# Nanobody variants against Lactobacillus YjcQ

The target was the YjcQ protein from Lactobacillus: MARDDYFVLVYKLLKILYLTLKSGKAVTSDELKELSEGIPLDYWEYILKSLYEEGYVTGVISVNTLSGSSIKVTNLQITPKGIEYLQDNSKMQKAAEFVKNLPQWISLIAKFA

The starting nanobody, numbered sequentially along its chain, was: EVQLVESGGGLVQPGRSLTLSCAASGFTLSSKLMGWYRQAPGKQRELVAAIRRKVTTYADSVKGRFTISRDNAKNSIYLQMNSLRPEDTALYYCARISGSLAADYYNYWGQGTQVTVSS

This is the structural model for those sequences.
Amino acid sequence: MARDDYFVLVYKLLKILYLTLKSGKAVTSDELKELSEGIPLDYWEYILKSLYEEGYVTGVISVNTLSGSSIKVTNLQITPKGIEYLQDNSKMQKAAEFVKNLPQWISLIAKFA
Amino acid sequence: EVQLVESGGGLVQPGRSLTLSCAASGFTLSSKLMGWYRQAPGKQRELVAAIRRKVTTYADSVKGRFTISRDNAKNSIYLQMNSLRPEDTALYYCARISGSLAADYYNYWGQGTQVTVSS
């Protein structure tokens, strides 16, 4: 797996949303922007839209513009279906094994406040 | 431009202490994820310690011996290394660690400072 693999990015995002939910917090717009840095905008929006369409997250709204469709994110949260996917899906399990020893990931999930 | 400059490395005997410093310029480090990495010859670069705001994390191999800290007024981070062992011998890098999900593409690195622990 590569660090920009779809399932790796999905695992990391869902894991952060789940940890944040358990702490009684939400990921802010500024935090979400930081999480998306270095990911092409079309790919980032594809990921968010796909997770919403599968029912794994809430807070994604499609917006039609003159230049085409885009998305708006308000209060992005993982759903119970997303939690089940995160915990039980074989590709999520493989992504978890891929990232568990990556230095940046270890630091990121520590939830700096 | 973003710059990170490490200093304080050297040759020390096992059991001794050393303090590494990293001065940042081109950005304010106070809210950024910052860390120390090390790379021994023939090995991959590994995270040693990280700090963001008030939260710190450490590699298991250095817990209880190393302490990362930050001085916002000097725009600097430090690594206090106590009870040094020969296996701590490495080139030590300061890093601004990206908070991105694709993080390893976007770290900023210093040039490194050598730490050698030898009898």
């Amino acid at each position: 797996m590569a660090r920009d693999d779809y399932f790796v990015l999905v695992y990391k995002l869902l894991k952060i949303l789940y940890l944040t939910l358990k702490s009684g917090k939400a990921v802010t717009s500024d935090e979400l922007k930081e999480l998306s840095e270095g990911i092409p905008l079309d790919y980032w929006e594809y990921i968010l839209k796909s997770l919403y369409e599968e029912g794994y997250v809430t807070g994604v709204i499609s917006v039609n513009t003159l230049s085409g469709s885009s998305i708006k994110v308000t209060n992005l949260q993982i759903t119970p279906k997303g939690i089940e996917y995160l915990q039980d899906n074989s590709k999520m399990q493989k992504a978890a094994e891929f990232v568990k020893n990556l230095p940046q990931w270890i630091s990121l999930i520590a939830k700096f406040a | 431009e973003v710059q990170l400059v490490e200093s304080g490395g050297g040759l020390v005997q096992p059991g001794r202490s050393l303090t590494l410093s990293c001065a940042a310029s081109g950005f304010t480090l106070s809210s950024k994820l910052m860390g120390w990495y090390r790379q021994a010859p023939g090995k991959q670069r590994e995270l040693v310690a990280a700090i963001r705001r008030k939260v710190t994390t450490y590699a298991d191999s250095v817990k209880g011996r190393f302490t990362i800290s930050r001085d916002n007024a000097k725009n600097s981070i430090y690594l206090q290394m106590n009870s040094l062992r020969p296996e701590d011998t490495a080139l030590y890098y300061c890093a601004r660690i990206s908070g991105s999900l694709a993080a390893d593409y976007y770290n900023y690195w210093g040039q490194g400072t050598q730490v050698t622990v030898s009898s």

All structures and binding outcomes here were computed, not measured in experiments.

## CDR3 and position 33 in CDR1

The first variant changed the binder's L to V at position 33 in CDR1, along with S to F at position 98 and L to P at position 101 in CDR3. It ranked worse than the starting design. Binder L101 had rested against target K12, L13, L35 and W44, with backbone hydrogen bonds to K12 and L35. Proline restricts the backbone and lacks an amide hydrogen, so it may have disturbed that arrangement, but the variant could not be placed reliably.

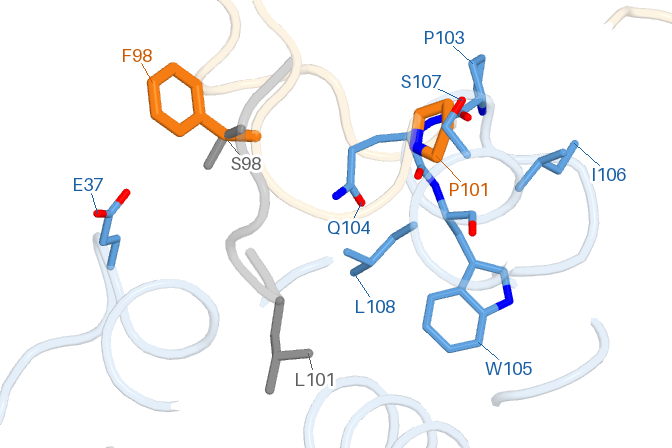
L to P at position 101 and S to F at position 98, overlaid on the earlier pose, with old side chains gray, new ones orange and target residues, including E37 and W105, blue. Here and below, any dashes link polar atoms that lie close in one sampled model; the text follows the consensus of the predictions, so the two can differ.

Changing L to R at position 33, S to T at position 100 and A to L at position 102 was predicted to weaken binding. Binder L33 had lain against target F112, S100 had hydrogen-bonded to the backbone of target E37, and A102 had grazed target L9 and I39. The new pose was uncertain, leaving a lost hydrophobic contact or crowding as possible causes.

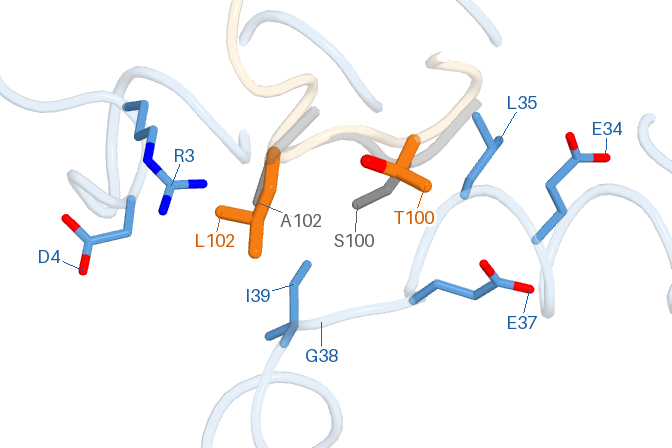
A to L at position 102 and S to T at position 100, near target L35, E37 and I39.

With G to H at position 99 and L to Y at position 101, the design ranked worse. Binder G99 had only brushed target E34, L35 and L108. Fitting rings both there and in the leucine's hydrophobic site may have been difficult, although no dependable pose emerged to confirm it.

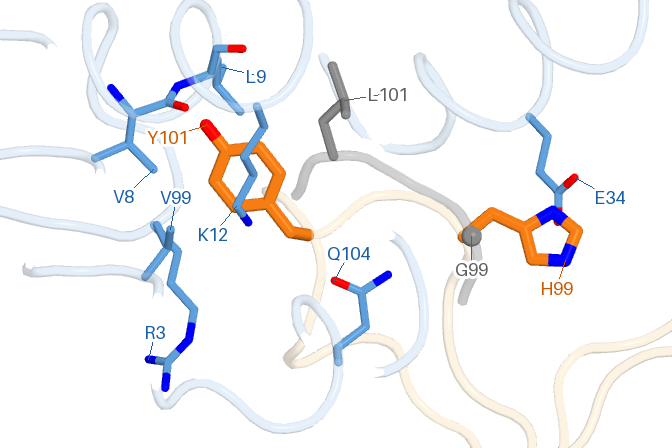
L to Y at position 101 and G to H at position 99, overlaid on the earlier pose near target L9, K12 and E34.

The pairing of S to G at position 100 and L to I at position 101 left the ranking about the same, and was not kept. Glycine removed the serine side chain that had bonded to target E37, while isoleucine preserved the leucine's hydrophobic character. With the new placement unresolved, both could have been neutral, or their effects could have cancelled.

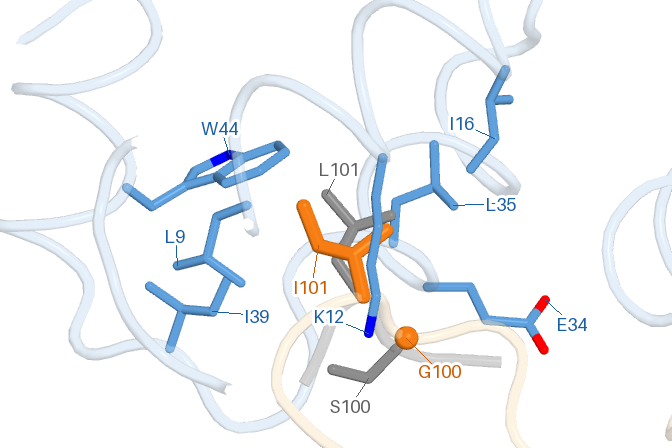
L to I at position 101 and S to G at position 100, with target K12, L35 and W44.

Next came G to F at position 99 and L to D at position 101, which together were predicted to weaken binding. The model settled on no clear pose. Aspartate in the leucine's place would have had to shed water to sit beside target L13, L35 and W44, a plausible cost, though the bulky phenylalanine could also have contributed.

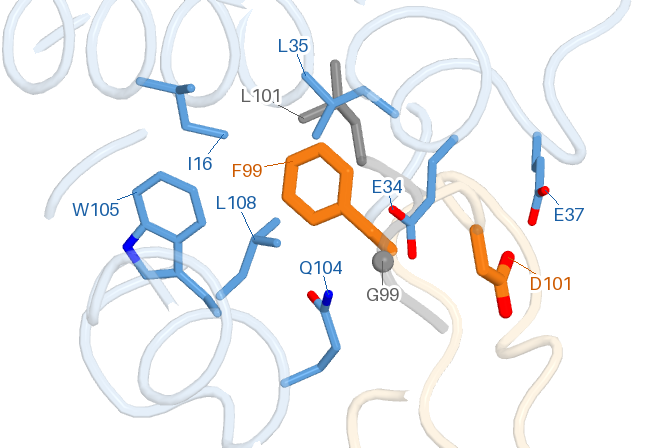
L to D at position 101 and G to F at position 99, overlaid on the earlier pose near target E34, L35 and W105.

A variant carrying L to Y at position 33, G to Y at position 99 and S to D at position 100 ranked worse. Its contacts could not be assigned with confidence. Unlike serine, aspartate cannot normally donate a side-chain hydrogen bond, and its charge may have been unwelcome beside target E37. Any effect of the tyrosines could not be separated from this.

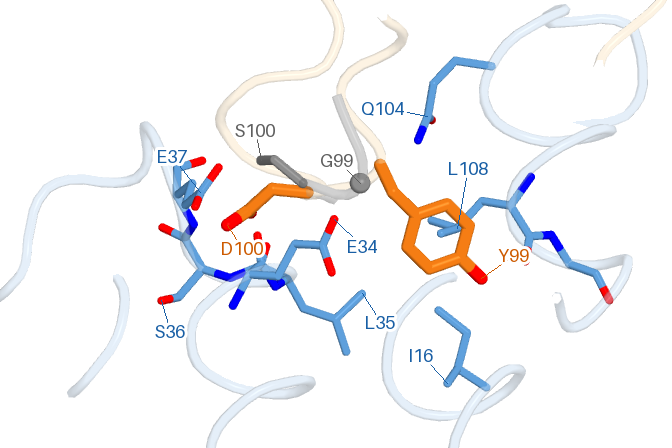
G to Y at position 99 and S to D at position 100, overlaid on the earlier pose near target E34, E37 and L108.

Substituting G to L at position 99 and Y to Q at position 106 made little difference to predicted binding, so the start remained the best design so far. Binder L99 settled against target E34 and L108, which glycine had only skimmed. Binder Q106 made no lasting contact, where tyrosine had lightly touched target E37 and G38. Position 99 evidently had room for a side chain, though the added contact brought no net gain here.

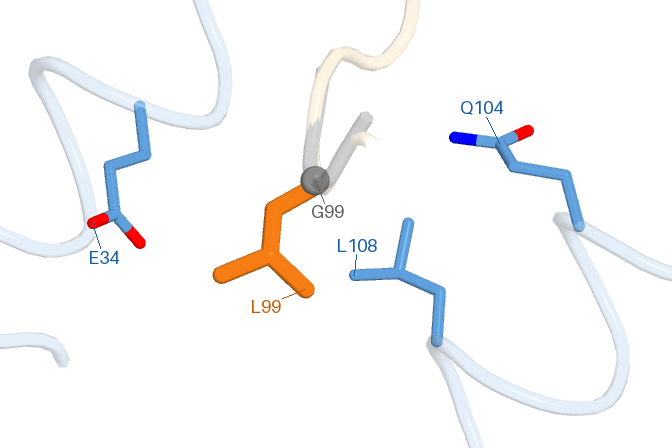
G to L at position 99, with target E34, Q104 and L108.

The combination of L to I at position 101 and Y to K at position 106 ranked better, and both were carried forward. Binder I101 kept the backbone bonds to target K12 and L35, but exchanged contacts with L13 and W44 for L9, I39 and W105. Elsewhere, binder L33 and I97 reached target L108, and binder Y105 met target E37.

Binder K106 had no stable partner, though its charge may have suited the acidic surface around target E37. Isoleucine had already appeared in a neutral variant, so it could not be credited alone.

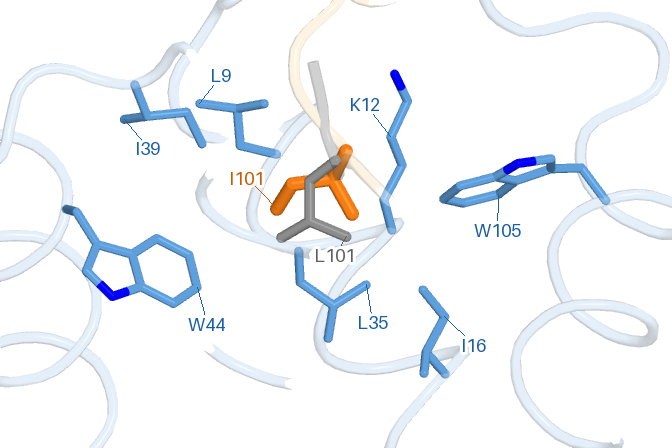
L to I at position 101, among target L9, K12, L35, I39 and W105.

## CDR2 and the flanks of the CDR3 tip

On this new background, R to G at position 52 in CDR2 and S to K at position 100 were predicted to weaken binding. Binder R52 had formed a salt bridge with target E34 and leaned on F112, whereas glycine scarcely reached target K111. Binder K100 still touched target E37 but lacked the serine's bonds to the L35 and E37 backbone. The binder shifted, and new contacts with target E34, Q104 and S107 apparently failed to offset those lost at F112 and L108.

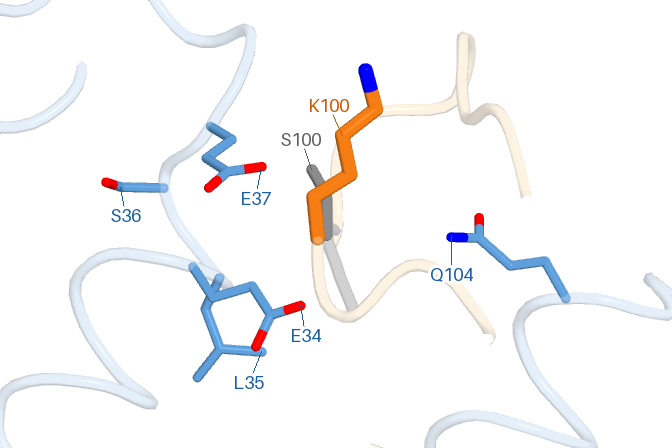
S to K at position 100, with target L35, E37 and Q104.

The design ranked far worse than the best design so far after L to V at position 33, I to L at position 51 and I to T at position 101. Binder L33 had contacted target L108 and F112, I51 had been marginal, and I101 had occupied a largely hydrophobic site. No trustworthy pose was obtained, but shortening position 33 and placing a hydroxyl at position 101 could each have cost hydrophobic contact.

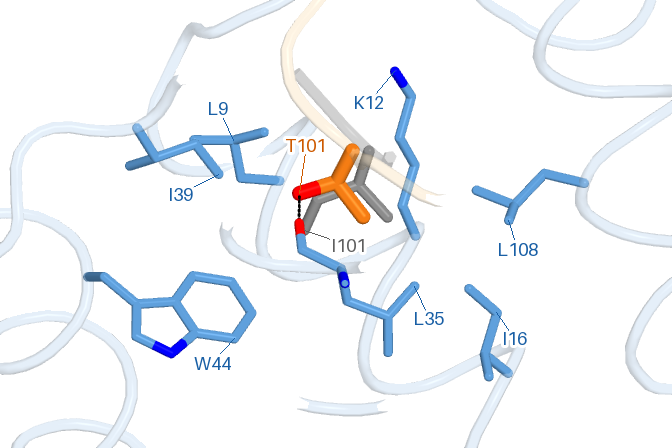
I to T at position 101, with target L9, K12, L35 and I39.

Changing A to P at position 103 and D to G at position 104 left predicted binding essentially level, and neither was retained. Binder P103 touched target M1 and L9, replacing alanine's contact with R3 and backbone bond to D4. Removing binder D104 gave up a salt bridge with target R3 but also relieved a like-charge approach to target D4, so gains and losses may have balanced.

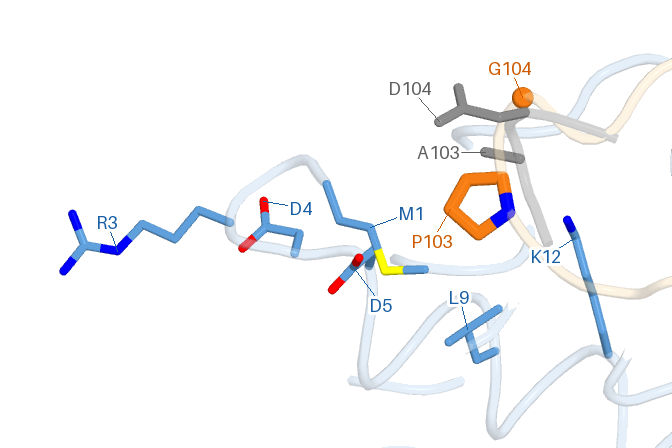
A to P at position 103 and D to G at position 104, near target M1, R3, D4 and L9.

Another variant introduced V to W at position 55, T to W at position 57 and S to W at position 98. It ranked worse. Binder W55 met target A110 instead of F112, W57 lost threonine's contacts with target K111 and F112, and W98 traded a backbone bond to target W105 for contact with E37. Binder L33 and A50 also left target F112 as the pose moved, suggesting that the large rings did not fit the earlier arrangement.

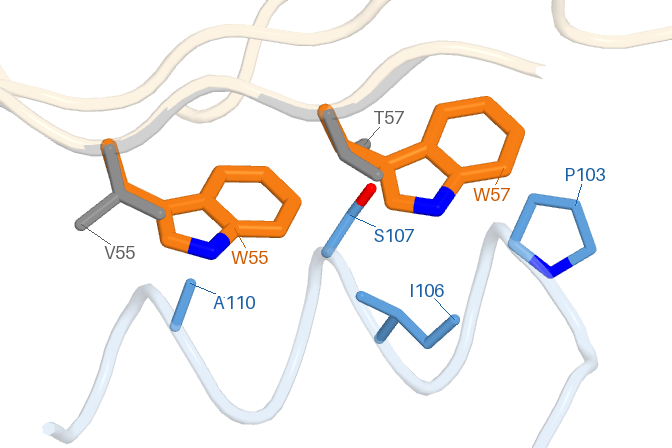
T to W at position 57 and V to W at position 55, with the old binder overlaid on the new pose near target S107 and A110.

Together, R to K at position 52, S to Y at position 98 and I to D at position 101 were predicted to weaken binding greatly. The resulting geometry was unreliable. Lysine kept the charge that had paired with target E34, but aspartate again brought a carboxylate to a hydrophobic site. That was a reasonable suspect, although the other substitutions were not cleared.

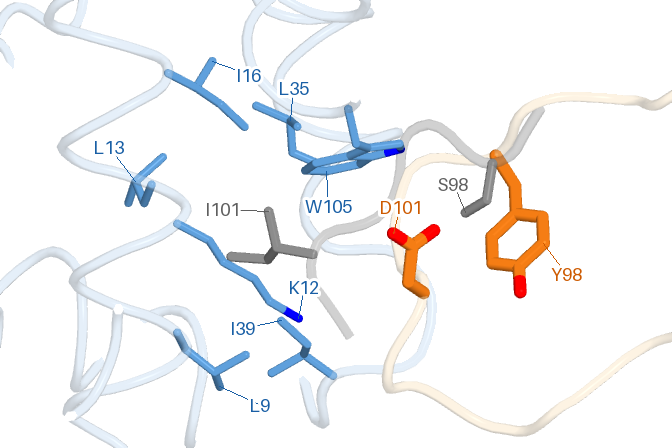
I to D at position 101 and S to Y at position 98, overlaid on the earlier pose near target L9, L35 and W105.

## The CDR3 tip, its base and the contacts around target F112

A variant with G to L at position 99, I to L at position 101 and Y to A at position 105 ranked better and became the best design so far. Binder L99 lay against target E34, L101 regained target L13 and W44, and A105 gave up tyrosine's contacts with target E37 and G38. In CDR2, R52 gained a hydrogen bond to the backbone of target F112, and V55 reached target K111.

Some contacts with target L108 and R3 disappeared, as did the bond from position 101 to target K12. Since leucines at both 99 and 101 had earlier brought no gain, the benefit probably depended on the combination.

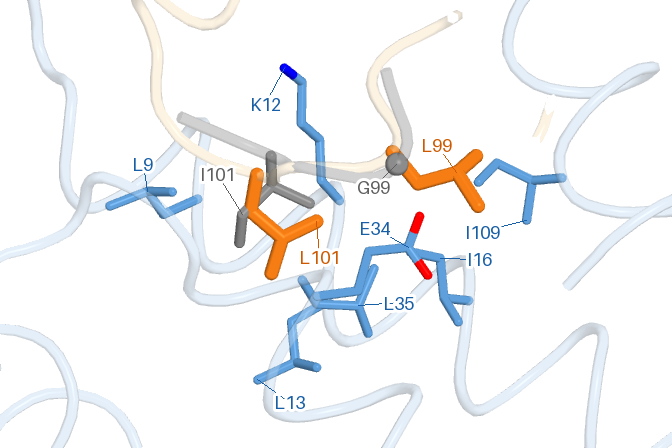
I to L at position 101 and G to L at position 99, with target L13, E34 and L35.

With A to L at position 50, S to T at position 100 and L to F at position 101, the design ranked far worse. Binder L50 lost alanine's contact with target F112, the pose shifted, and binder V55 left target K111. Yet binder T100 bonded to the target backbone, and F101 extended to target I16 and W105. The fuller CDR3 contact may have come at the expense of the fit of CDR2.

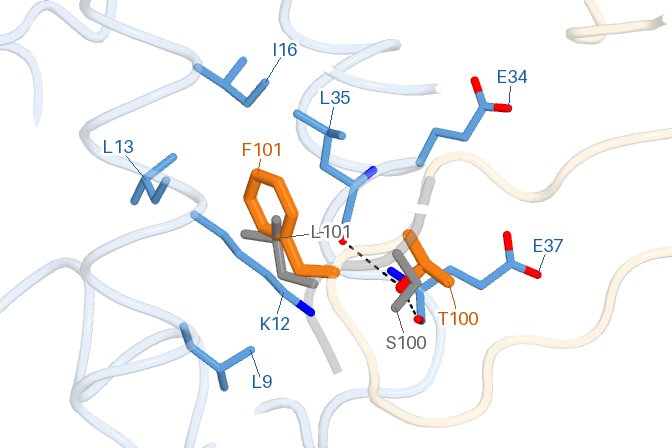
L to F at position 101 and S to T at position 100, near target K12, I16, L35 and E37.

At the base of CDR3, K to Y at position 106 and N to D at position 107 were predicted to weaken binding sharply. Neither position held a persistent target contact before or after, and binder L101 even regained its bond to target K12, so the contacts did not explain the result. A more negative loop near target E34 and E37 was one possible cause.

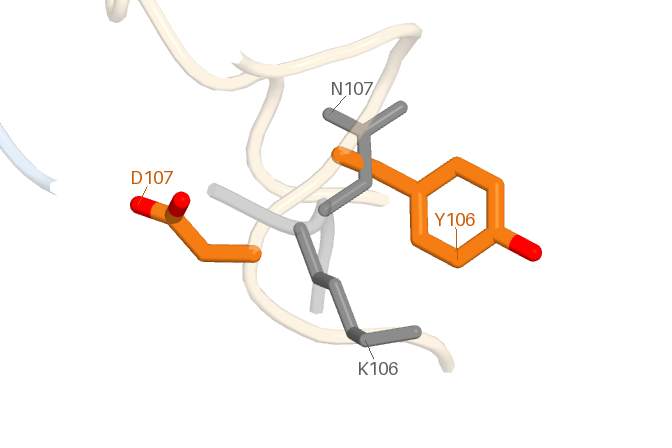
N to D at position 107 and K to Y at position 106, with the old binder overlaid on the new pose and no target residue close enough to draw.

Substituting V to T at position 55 and L to A at position 101 was predicted to strengthen binding, and both were kept. Binder T55 preserved valine's contacts with target K111 and F112, while its neighbour T56 gained a backbone bond to K111. Binder A101 gave up target L9, K12, L13 and W44, but held its backbone bond to L35 and touched W105. Binder L99 added a backbone bond to target W105 and contact with L108. The smaller side chain may have let the loop settle differently, though neither substitution was tested alone.

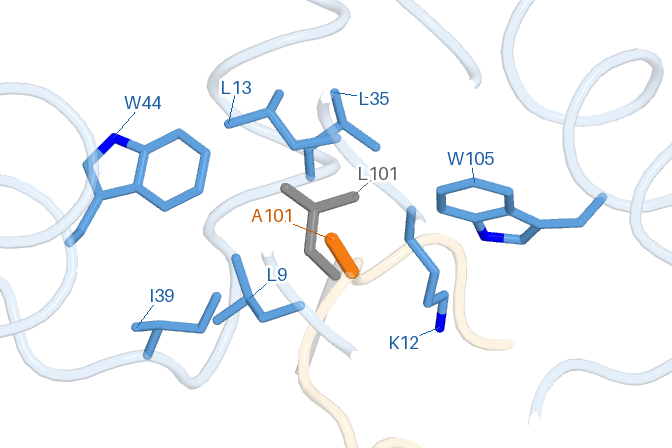
L to A at position 101, with target K12, L35, W44 and W105.

## The whole interface

That last variant was the best overall, ranking far better than the start with a confidently modelled interface: EVQLVESGGGLVQPGRSLTLSCAASGFTLSSKLMGWYRQAPGKQRELVAAIRRKTTTYADSVKGRFTISRDNAKNSIYLQMNSLRPEDTALYYCARISLSAAADAKNYWGQGTQVTVSS

It differed from the start by V to T at position 55, G to L at position 99, L to A at position 101, Y to A at position 105 and Y to K at position 106.

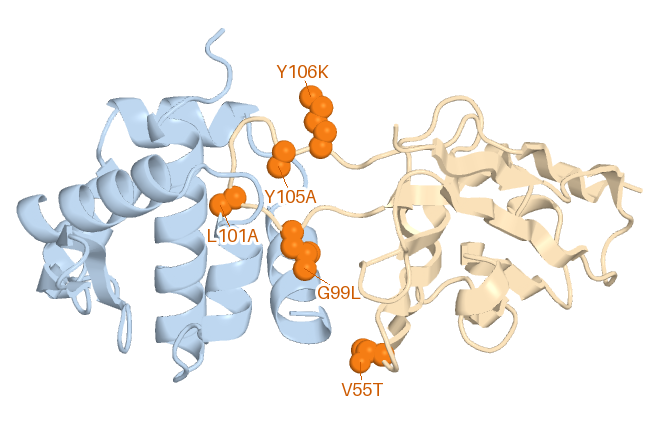
The final complex, with the target pale blue, the binder pale orange and side chains that differ from the start as orange spheres.

Because every variant combined substitutions, the preferences at individual positions remained inferences. Around target K111 and F112, the predictions favored binder L33, a small A50 and compact threonines at 55 and 57, with R52 linking target F112 and E34. In CDR3 they favored leucine at 99 against target E34, L108 and I109, serine at 100 bonding to the backbone of target L35 and E37, and an aliphatic residue at 101 that preserved the backbone bond to target L35. Alanine was enough there, and the neighbouring alanines at 102 and 103 met target I39, D5 and V8.

The predictions also favored keeping binder K106 and N107, despite their lack of direct contact. They went against variants with aromatic residues at 98 or 99, a charge at 100, or proline, polar or aromatic residues at 101, and against those that removed R52 or added bulk to the CDR2 surface facing target F112.